# A minibinder against a plant SHSP domain

Target, an SHSP domain-containing protein from Mesangiospermae: MSSHNGCMISGVMKNAYGPVTAAKTIYEDEEGYLIIISLPFVDLQRVKVSWRNTLTHGIIKVSGVSLSRMPFIKRHDRTFQLTDPASEHCPPGEFVREIPLSTRIPEDANIKAYYDGPGSVLEILVPKLREGPEEHERNCC

Starting binder, 65 residues: SILERLLKQYILLEIGPIQYDEDGNPYFIVILYDEEQDQIRYYYFSEYGRVLKVEFYVKEESENQ

Co-folded model of the target and the binder:
């Protein structure tokens, strides 16, 4: 009965190594992207979103601090003790995640971010550059 | 300009002085307030008015009805 490894990963994740912080899922439509990022245990006041463009694509950057787990918590009228402070995911401390997108971000984009406490996810809405329909270059000066 | 379009959306709080990054490239920061989301946004501009980077801090969505 070992006390040091009670978590085994099998199936499609069996070759994954190391802790996971800020795991992401990206959805898109014609107008933009919805990025959903798992951030449990985060110090919400220190979550920062930034973005920049390269020549070909935009990059969203999320940074923050994952909090140390409490040594004891009360839930369901019981008190539970932390068994492994080295946490399998979101280890305590600073983190940075860069998320490249397939297209550039408009320079006047209004990127919006919302943290959903119950789901412990950060949602980021990122607009795409719209292909201008008409008239981007007629012979009008 | 890009800044003129941003000022139609946001409230200007500050235009900072020219600063230099670690590679010596000049930039300045424009601090804007987004009334809709109650957020302060930091726009990093090149000396020629291009947006280099934007950042802001996240707020929890207060969605309870």
């Amino acid at each position: 009965m070992s006390s040091h490894n009670g978590c085994m990963i099998s199936g499609v994740m069996k070759n994954a190594y190391g802790p996971v912080t800020a795991a992401k899922t990206i959805y898109e439509d014609e107008e933009g992207y919805l990025i959903i990022i798992s951030l449990p245990f985060v110090d919400l006041q220190r979550v920062k979103v930034s973005w920049r463009n390269t020549l070909t694509h935009g990059i969203i950057k999320v940074s923050g601090v994952s909090l140390s787990r409490m040594p004891f918590i009360k839930r369901h009228d019981r008190t539970f003790q932390l068994t492994d402070p080295a946490s399998e995911h979101c280890p305590p401390g600073e983190f940075v995640r860069e998320i490249p997108l397939s297209t550039r971000i408009p320079e006047d984009a209004n990127i919006k971010a919302y943290y959903d406490g119950p789901g412990s996810v950060l949602e980021i809405l990122v607009p795409k550059l719209r292909e201008g329909p008409e008239e981007h270059e007629r012979n009008c000066c | 300009s890009i800044l003129e379009r941003l000022l139609k959306q946001y409230i200007l709080l500050e235009i900072g002085p020219i600063q230099y990054d670690e590679d010596g490239n000049p930039y300045f920061i424009v601090i804007l307030y987004d009334e809709e989301q109650d957020q302060i946004r930091y726009y990093y501009f090149s000396e020629y008015g291009r947006v280099l980077k934007v950042e802001f801090y996240v707020k929890e969505e207060s969605e309870n009805q």

The site spanned target residues Leu44 to Arg52 and Glu107 to Glu123. The binder's fifth strand paired with the first stretch, while its first helix lay against target Glu107 and Asp108. All structures and binding outcomes here were computed, and none was measured.

Each trial placed replacements in the binder and compared the variant with the parent, the best design up to then.

## Trial 1: Gln9Tyr + Glu36Gly

Gln9 grazed target Asp108 and Asn110, and Glu36 formed a salt bridge with target Lys112. Predicted binding stayed about where it was, and the parent was kept. Tyr9 remained peripheral, Gly36 made no lasting contact, and binder Glu61 lost its backbone hydrogen bond to target Tyr115. The salt bridge seemed dispensable.

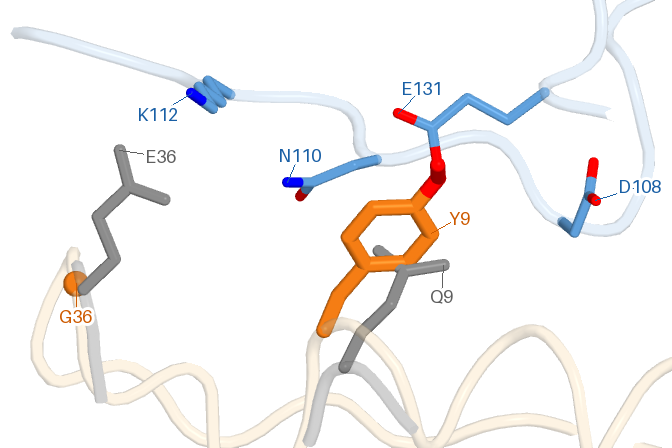
Gln9Tyr + Glu36Gly near target Asp108, Asn110 and Lys112, with old side chains gray, new ones orange and target residues blue. The close-ups each come from a single predicted structure, whose polar contacts are dashed; the discussion ignores those that don't recur across predictions.

## Trial 2: Arg5Ala + Phe56Met

Arg5 formed a salt bridge with target Asp108. Phe56 paired its backbone with target Val49 and packed against Val49, Ile111 and Ala113. The variant was expected to bind far more weakly and was dropped. It could not be placed reliably on the target. Losing the ring from a hydrophobic patch was a plausible cause, though the missing charge could have contributed.

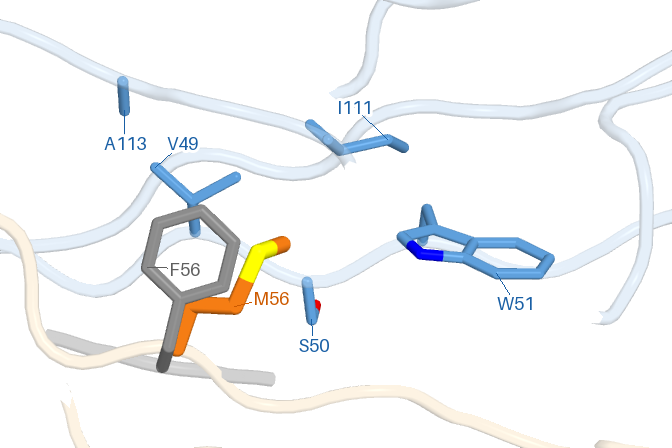
Phe56Met overlaid on the parent's pose, near target Val49, Ile111 and Ala113.

## Trial 3: Tyr57Phe + Lys59Arg

Tyr57 rested against target Arg46 and Lys48, while Lys59 brushed target Leu44 and Tyr115. The pair was a predicted loss for binding, and the parent stood. No dependable binding mode emerged. Phenylalanine lacks tyrosine's hydroxyl, which may have suited those polar neighbors.

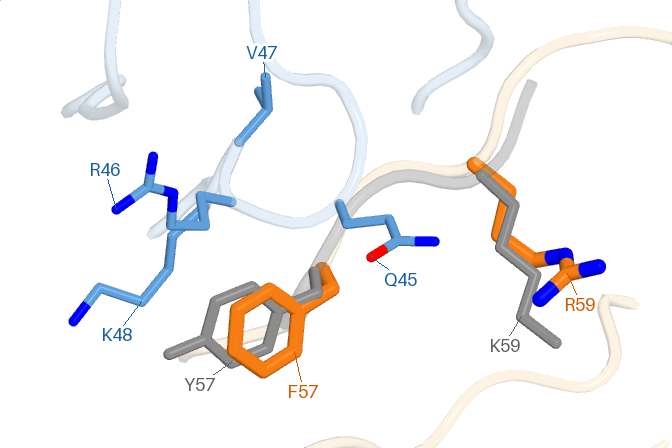
Tyr57Phe + Lys59Arg overlaid on the parent's pose, near target Arg46 and Lys48.

## Trial 4: Asp34Met + Val54Thr

Asp34 lay at the edge of target Asn110. Val54 packed against target Trp51 and shared a backbone hydrogen bond with it. The computed verdict was detrimental, and neither replacement was kept. The variant's placement was uncertain. Threonine has valine's shape but is more polar, perhaps a poorer match for the indole ring.

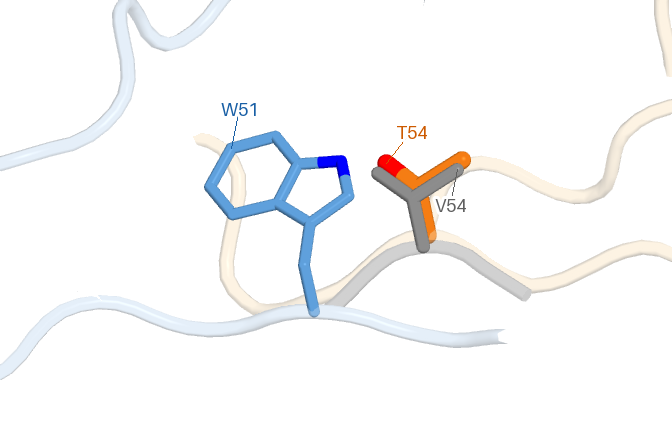
Val54Thr beside target Trp51.

## Trial 5: Gln37Met + Lys53Leu

Gln37 packed against target Lys112, and Lys53 against target Ser50. The binding outlook was likely positive, and the variant became the parent.

Met37 reached target Tyr114 as well as Lys112, while Leu53 only skimmed target Ser50 to Arg52. Target Leu44 exchanged binder Val58 and Glu60 for Lys59, and binder Glu61 lost its backbone bond to target Tyr115. Methionine's flexible, nonpolar chain may have suited the aromatic ring, but removing a positive charge near target Arg52 could also have helped.

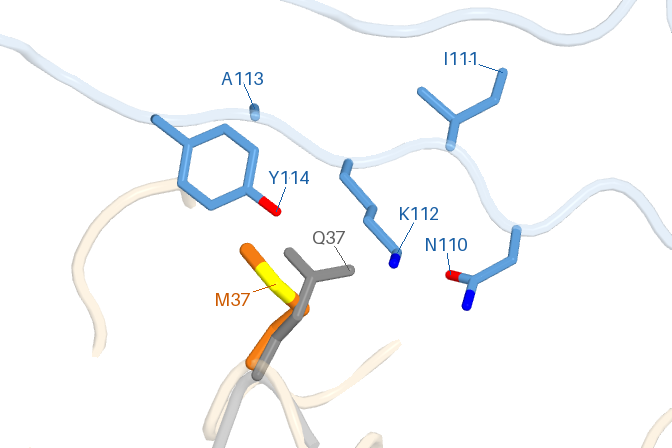
Gln37Met beside target Lys112 and Tyr114.

## Trial 6: Ile2Thr + Lys59Arg

Ile2 packed against target Glu107, and Lys59 now against target Leu44. In the model, the pair left binding essentially unaltered, so the parent stayed. Thr2 added a hydrogen bond to target Glu107, while Arg59 had no stable partner. Tolerance of Arg59 here pointed toward Tyr57Phe in trial 3, although the parents differed.

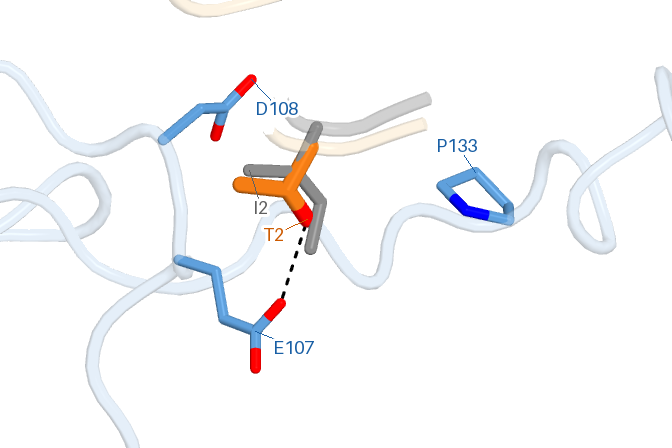
Ile2Thr near target Glu107 and Asp108.

## Trial 7: Glu55His + Phe56Met

Glu55 lay against target Lys48 and Ser50, forming a salt bridge with the lysine. Phe56 covered target Val49 and Ala113. Predicted binding got worse, and the variant was discarded.

The binder adopted a different pose: His55 met target Tyr114, and Met56 switched its backbone pairing from target Val49 to Ala113. With trial 2, this suggested that the phenyl ring helped hold the strand in place.

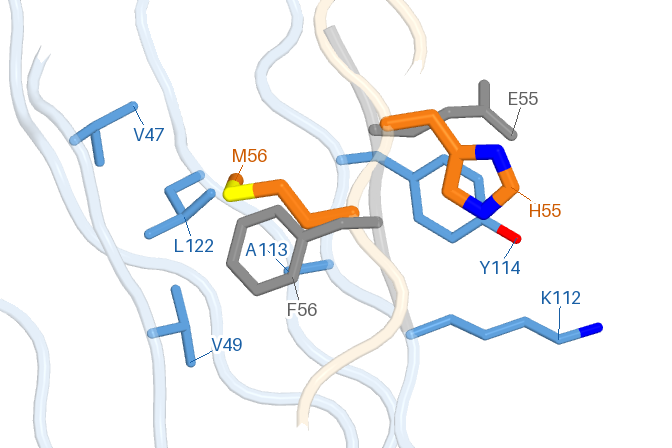
Glu55His + Phe56Met near target Val49, Ala113 and Tyr114, with the parent overlaid on the new pose.

## Trial 8: Ile2Val + Asp34Asn

Ile2 sat against target Glu107, and Asp34 made only glancing contact with target Asn110. Binding was expected to be stronger than the parent's, and both replacements were carried forward.

Val2 touched target Glu107 and Asp108. Asn34 and binder Glu36 gained hydrogen bonds to target Asn110, while binder Tyr10 lost its own and Gln9 lost one to the target Asp108 backbone. An amide can both donate and accept hydrogen bonds, which may have suited this spot better than aspartate or methionine, though Val2 could have shared the credit.

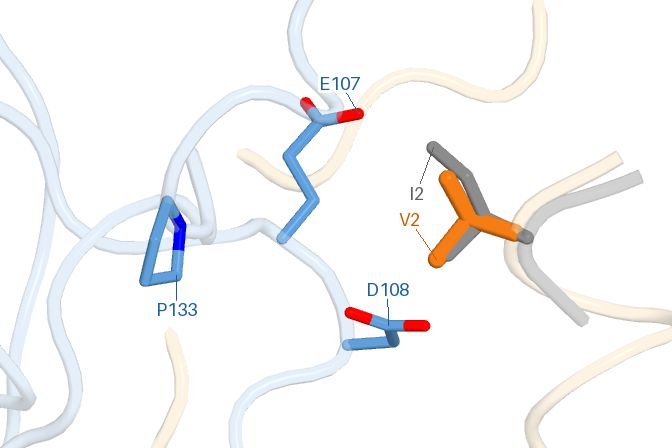
Ile2Val near target Glu107 and Asp108.

## Trial 9: Arg50His + Val58Asp

Arg50 was only just in contact with target Glu107. Val58 paired its backbone with target Val47 and packed against Val47 and Leu122. The pair was a large predicted loss and was rejected. No convincing complex formed in the model. Burying a carboxylate among hydrophobic side chains is costly, making Asp58 the likelier cause.

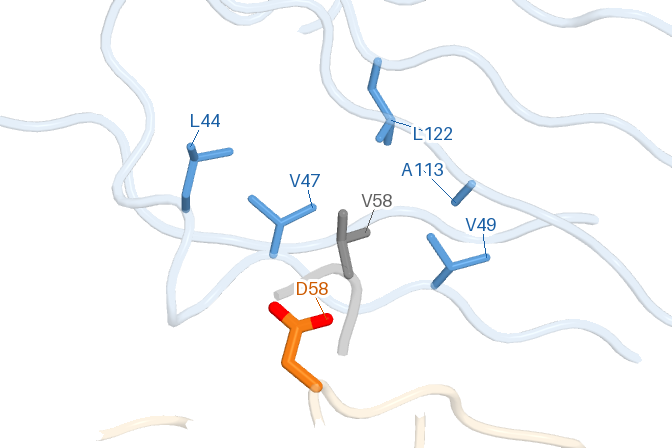
Val58Asp overlaid on the parent's pose, near target Val47, Val49 and Leu122.

## Trial 10: Leu53Glu + Glu55Ile

Leu53 skimmed target Ser50 to Arg52, and Glu55 held its salt bridge with target Lys48. The computed verdict was inconsequential, leaving the parent in place. Glu53 hydrogen-bonded to target Ser50 and packed against Arg52. Ile55 kept the packing on target Lys48 and Ser50 without the bridge. Either this face of the strand was tolerant or the effects cancelled.

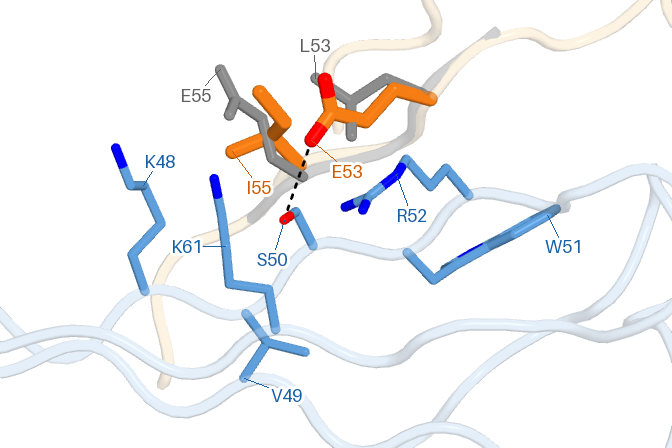
Leu53Glu + Glu55Ile near target Lys48, Ser50 and Arg52.

## Trial 11: Arg5Leu + Glu61Asp

Arg5 formed its salt bridge with target Asp108, while Glu61 had no regular partner. The binding outlook was likely neutral, and the parent was retained. Leu5 only grazed target Asp108, and Asp61 touched target Gln45. The bridge appeared expendable, shifting suspicion in trial 2 further toward Phe56Met.

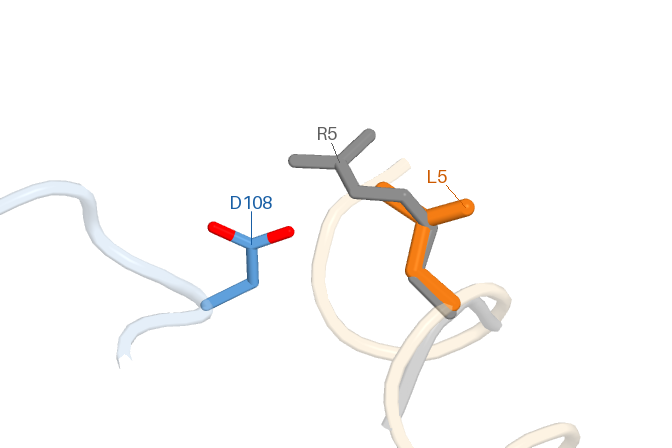
Arg5Leu beside target Asp108.

## Trial 12: Tyr43Arg + Val58Asp

Tyr43 brushed target Ala109, and Val58 nestled against target Val47 and Leu122. The pair sharply reduced modelled binding and was dropped. The binder again found no reliable position. Two large losses sharing Asp58 strengthened the case against a negative charge there, although it was never tested alone.

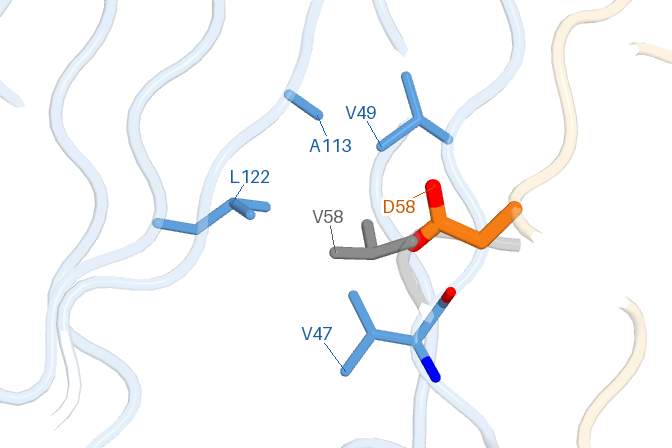
Val58Asp overlaid on the parent's pose, near target Val47, Ala113 and Leu122.

## Trial 13: Val54Ile + Lys59Thr

Val54 paired with and packed against target Trp51, while Lys59 lightly touched target Leu44. Predicted binding worsened, and the parent stood.

Ile54 kept valine's contacts, and Thr59 grazed target Leu44 and Gln45. Binder Val51 lost its backbone hydrogen bond to target Glu107, and Val2 left target Asp108. The extra bulk at position 54 may have nudged the binder, but the local contacts offered no clear explanation.

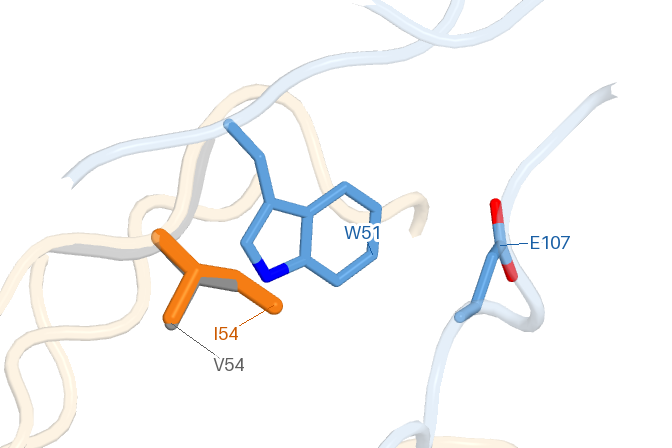
Val54Ile near target Trp51 and Glu107.

## Trial 14: Tyr57Lys + Lys59Ile

Tyr57 lay across target Arg46 and Lys48, and Lys59 skirted target Leu44. Expected binding was weaker than the parent's, so the variant was set aside.

Lys57 made only faint contacts with target Gln45, Val47 and Lys48, while Ile59 gained a backbone hydrogen bond to target Tyr115. Trading tyrosine's packing for a positive charge beside two basic residues probably outweighed that bond.

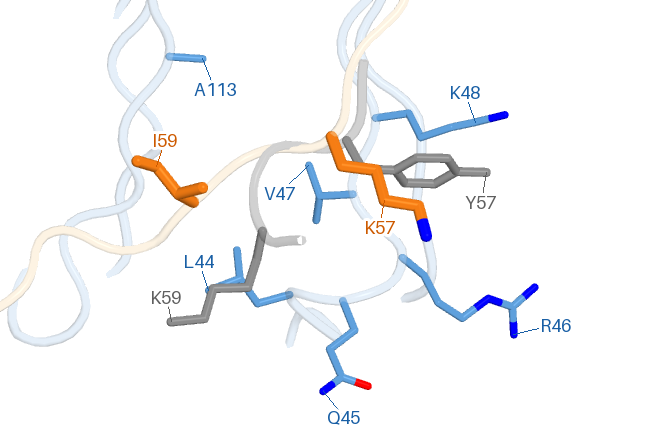
Tyr57Lys + Lys59Ile near target Leu44, Arg46 and Lys48.

## Trial 15: Arg41Ile + Glu61Arg

Arg41 hydrogen-bonded to target Asn110 and the Ile111 backbone, while Glu61 had no lasting contact. The pair was a predicted gain and became the parent.

Arg61 packed against target Tyr114, paired its backbone with Tyr115 and formed a salt bridge with Glu123. Ile41 made no persistent contact, but binder Gln9 and Tyr10 recovered their hydrogen bonds. At target Asp108, binder Arg5 gained packing as Val2 lost it. Charge reversal near target Glu123 plausibly helped, though removing Arg41 may also have let the helix settle.

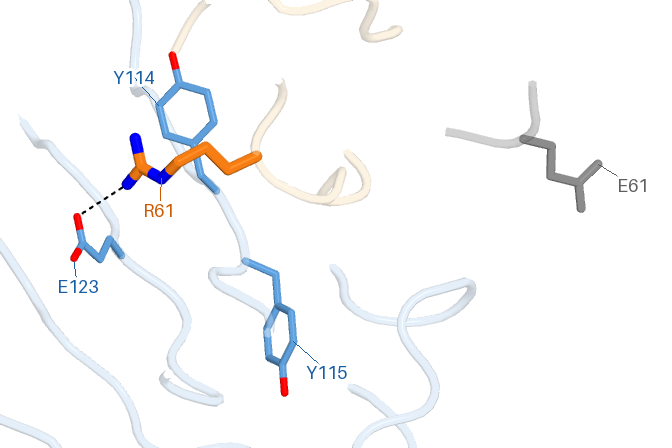
Glu61Arg near target Tyr114, Tyr115 and Glu123, with the parent overlaid on the new pose.

## Trial 16: Gln9Arg + Ser62Asn

Gln9 hydrogen-bonded to the target Asp108 backbone, and Ser62 had no steady partner. The computed effect was negligible, and the parent was kept. Arg9 preserved the bond and added packing on target Asn110, while Asn62 stayed unengaged. Binder Arg5 lost its packing on target Asp108, and Asn34 its bond to target Asn110, perhaps offsetting the addition.

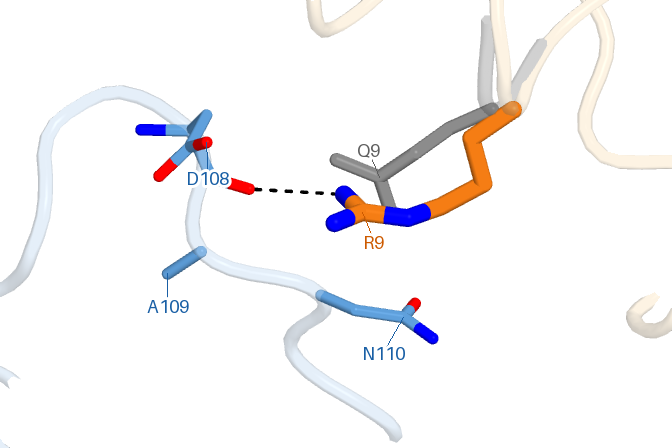
Gln9Arg near target Asp108 and Asn110.

## The final design and what the target wants

The best design came from trial 15 and carried Ile2Val + Asp34Asn + Gln37Met + Arg41Ile + Lys53Leu + Glu61Arg. It had a confidently modelled interface and was predicted to bind far better than the starting binder.

Final sequence: SVLERLLKQYILLEIGPIQYDEDGNPYFIVILYNEEMDQIIYYYFSEYGRVLLVEFYVKERSENQ

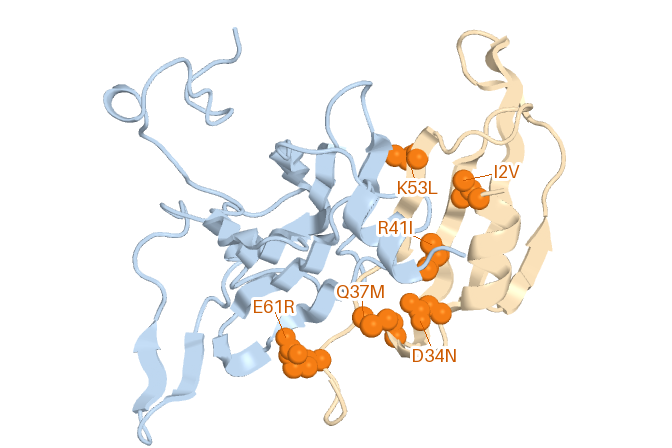
The final complex, with the target pale blue, the binder pale orange and side chains that differ from the start as orange spheres.

Replacements always came in pairs, so preferences at single positions remained inferences. The predictions favored a binder strand paired with target Val47, Val49 and Trp51. Along it, they favored valine at 54 against target Trp51, phenylalanine at 56 over target Val49, Ile111 and Ala113, tyrosine at 57 beside target Arg46 and Lys48, and a small hydrophobic residue at 58 near target Val47 and Leu122.

Around that core, predicted gains came with an amide at binder position 34 for target Asn110, methionine at 37 for target Lys112 and Tyr114, and arginine at 61 for target Tyr114 and Glu123. The salt bridges from binder positions 5, 36 and 55 looked less important. The predictions argued most strongly against aspartate at 58 and methionine at 56, and also disfavored the variants that replaced Val54 or Tyr57.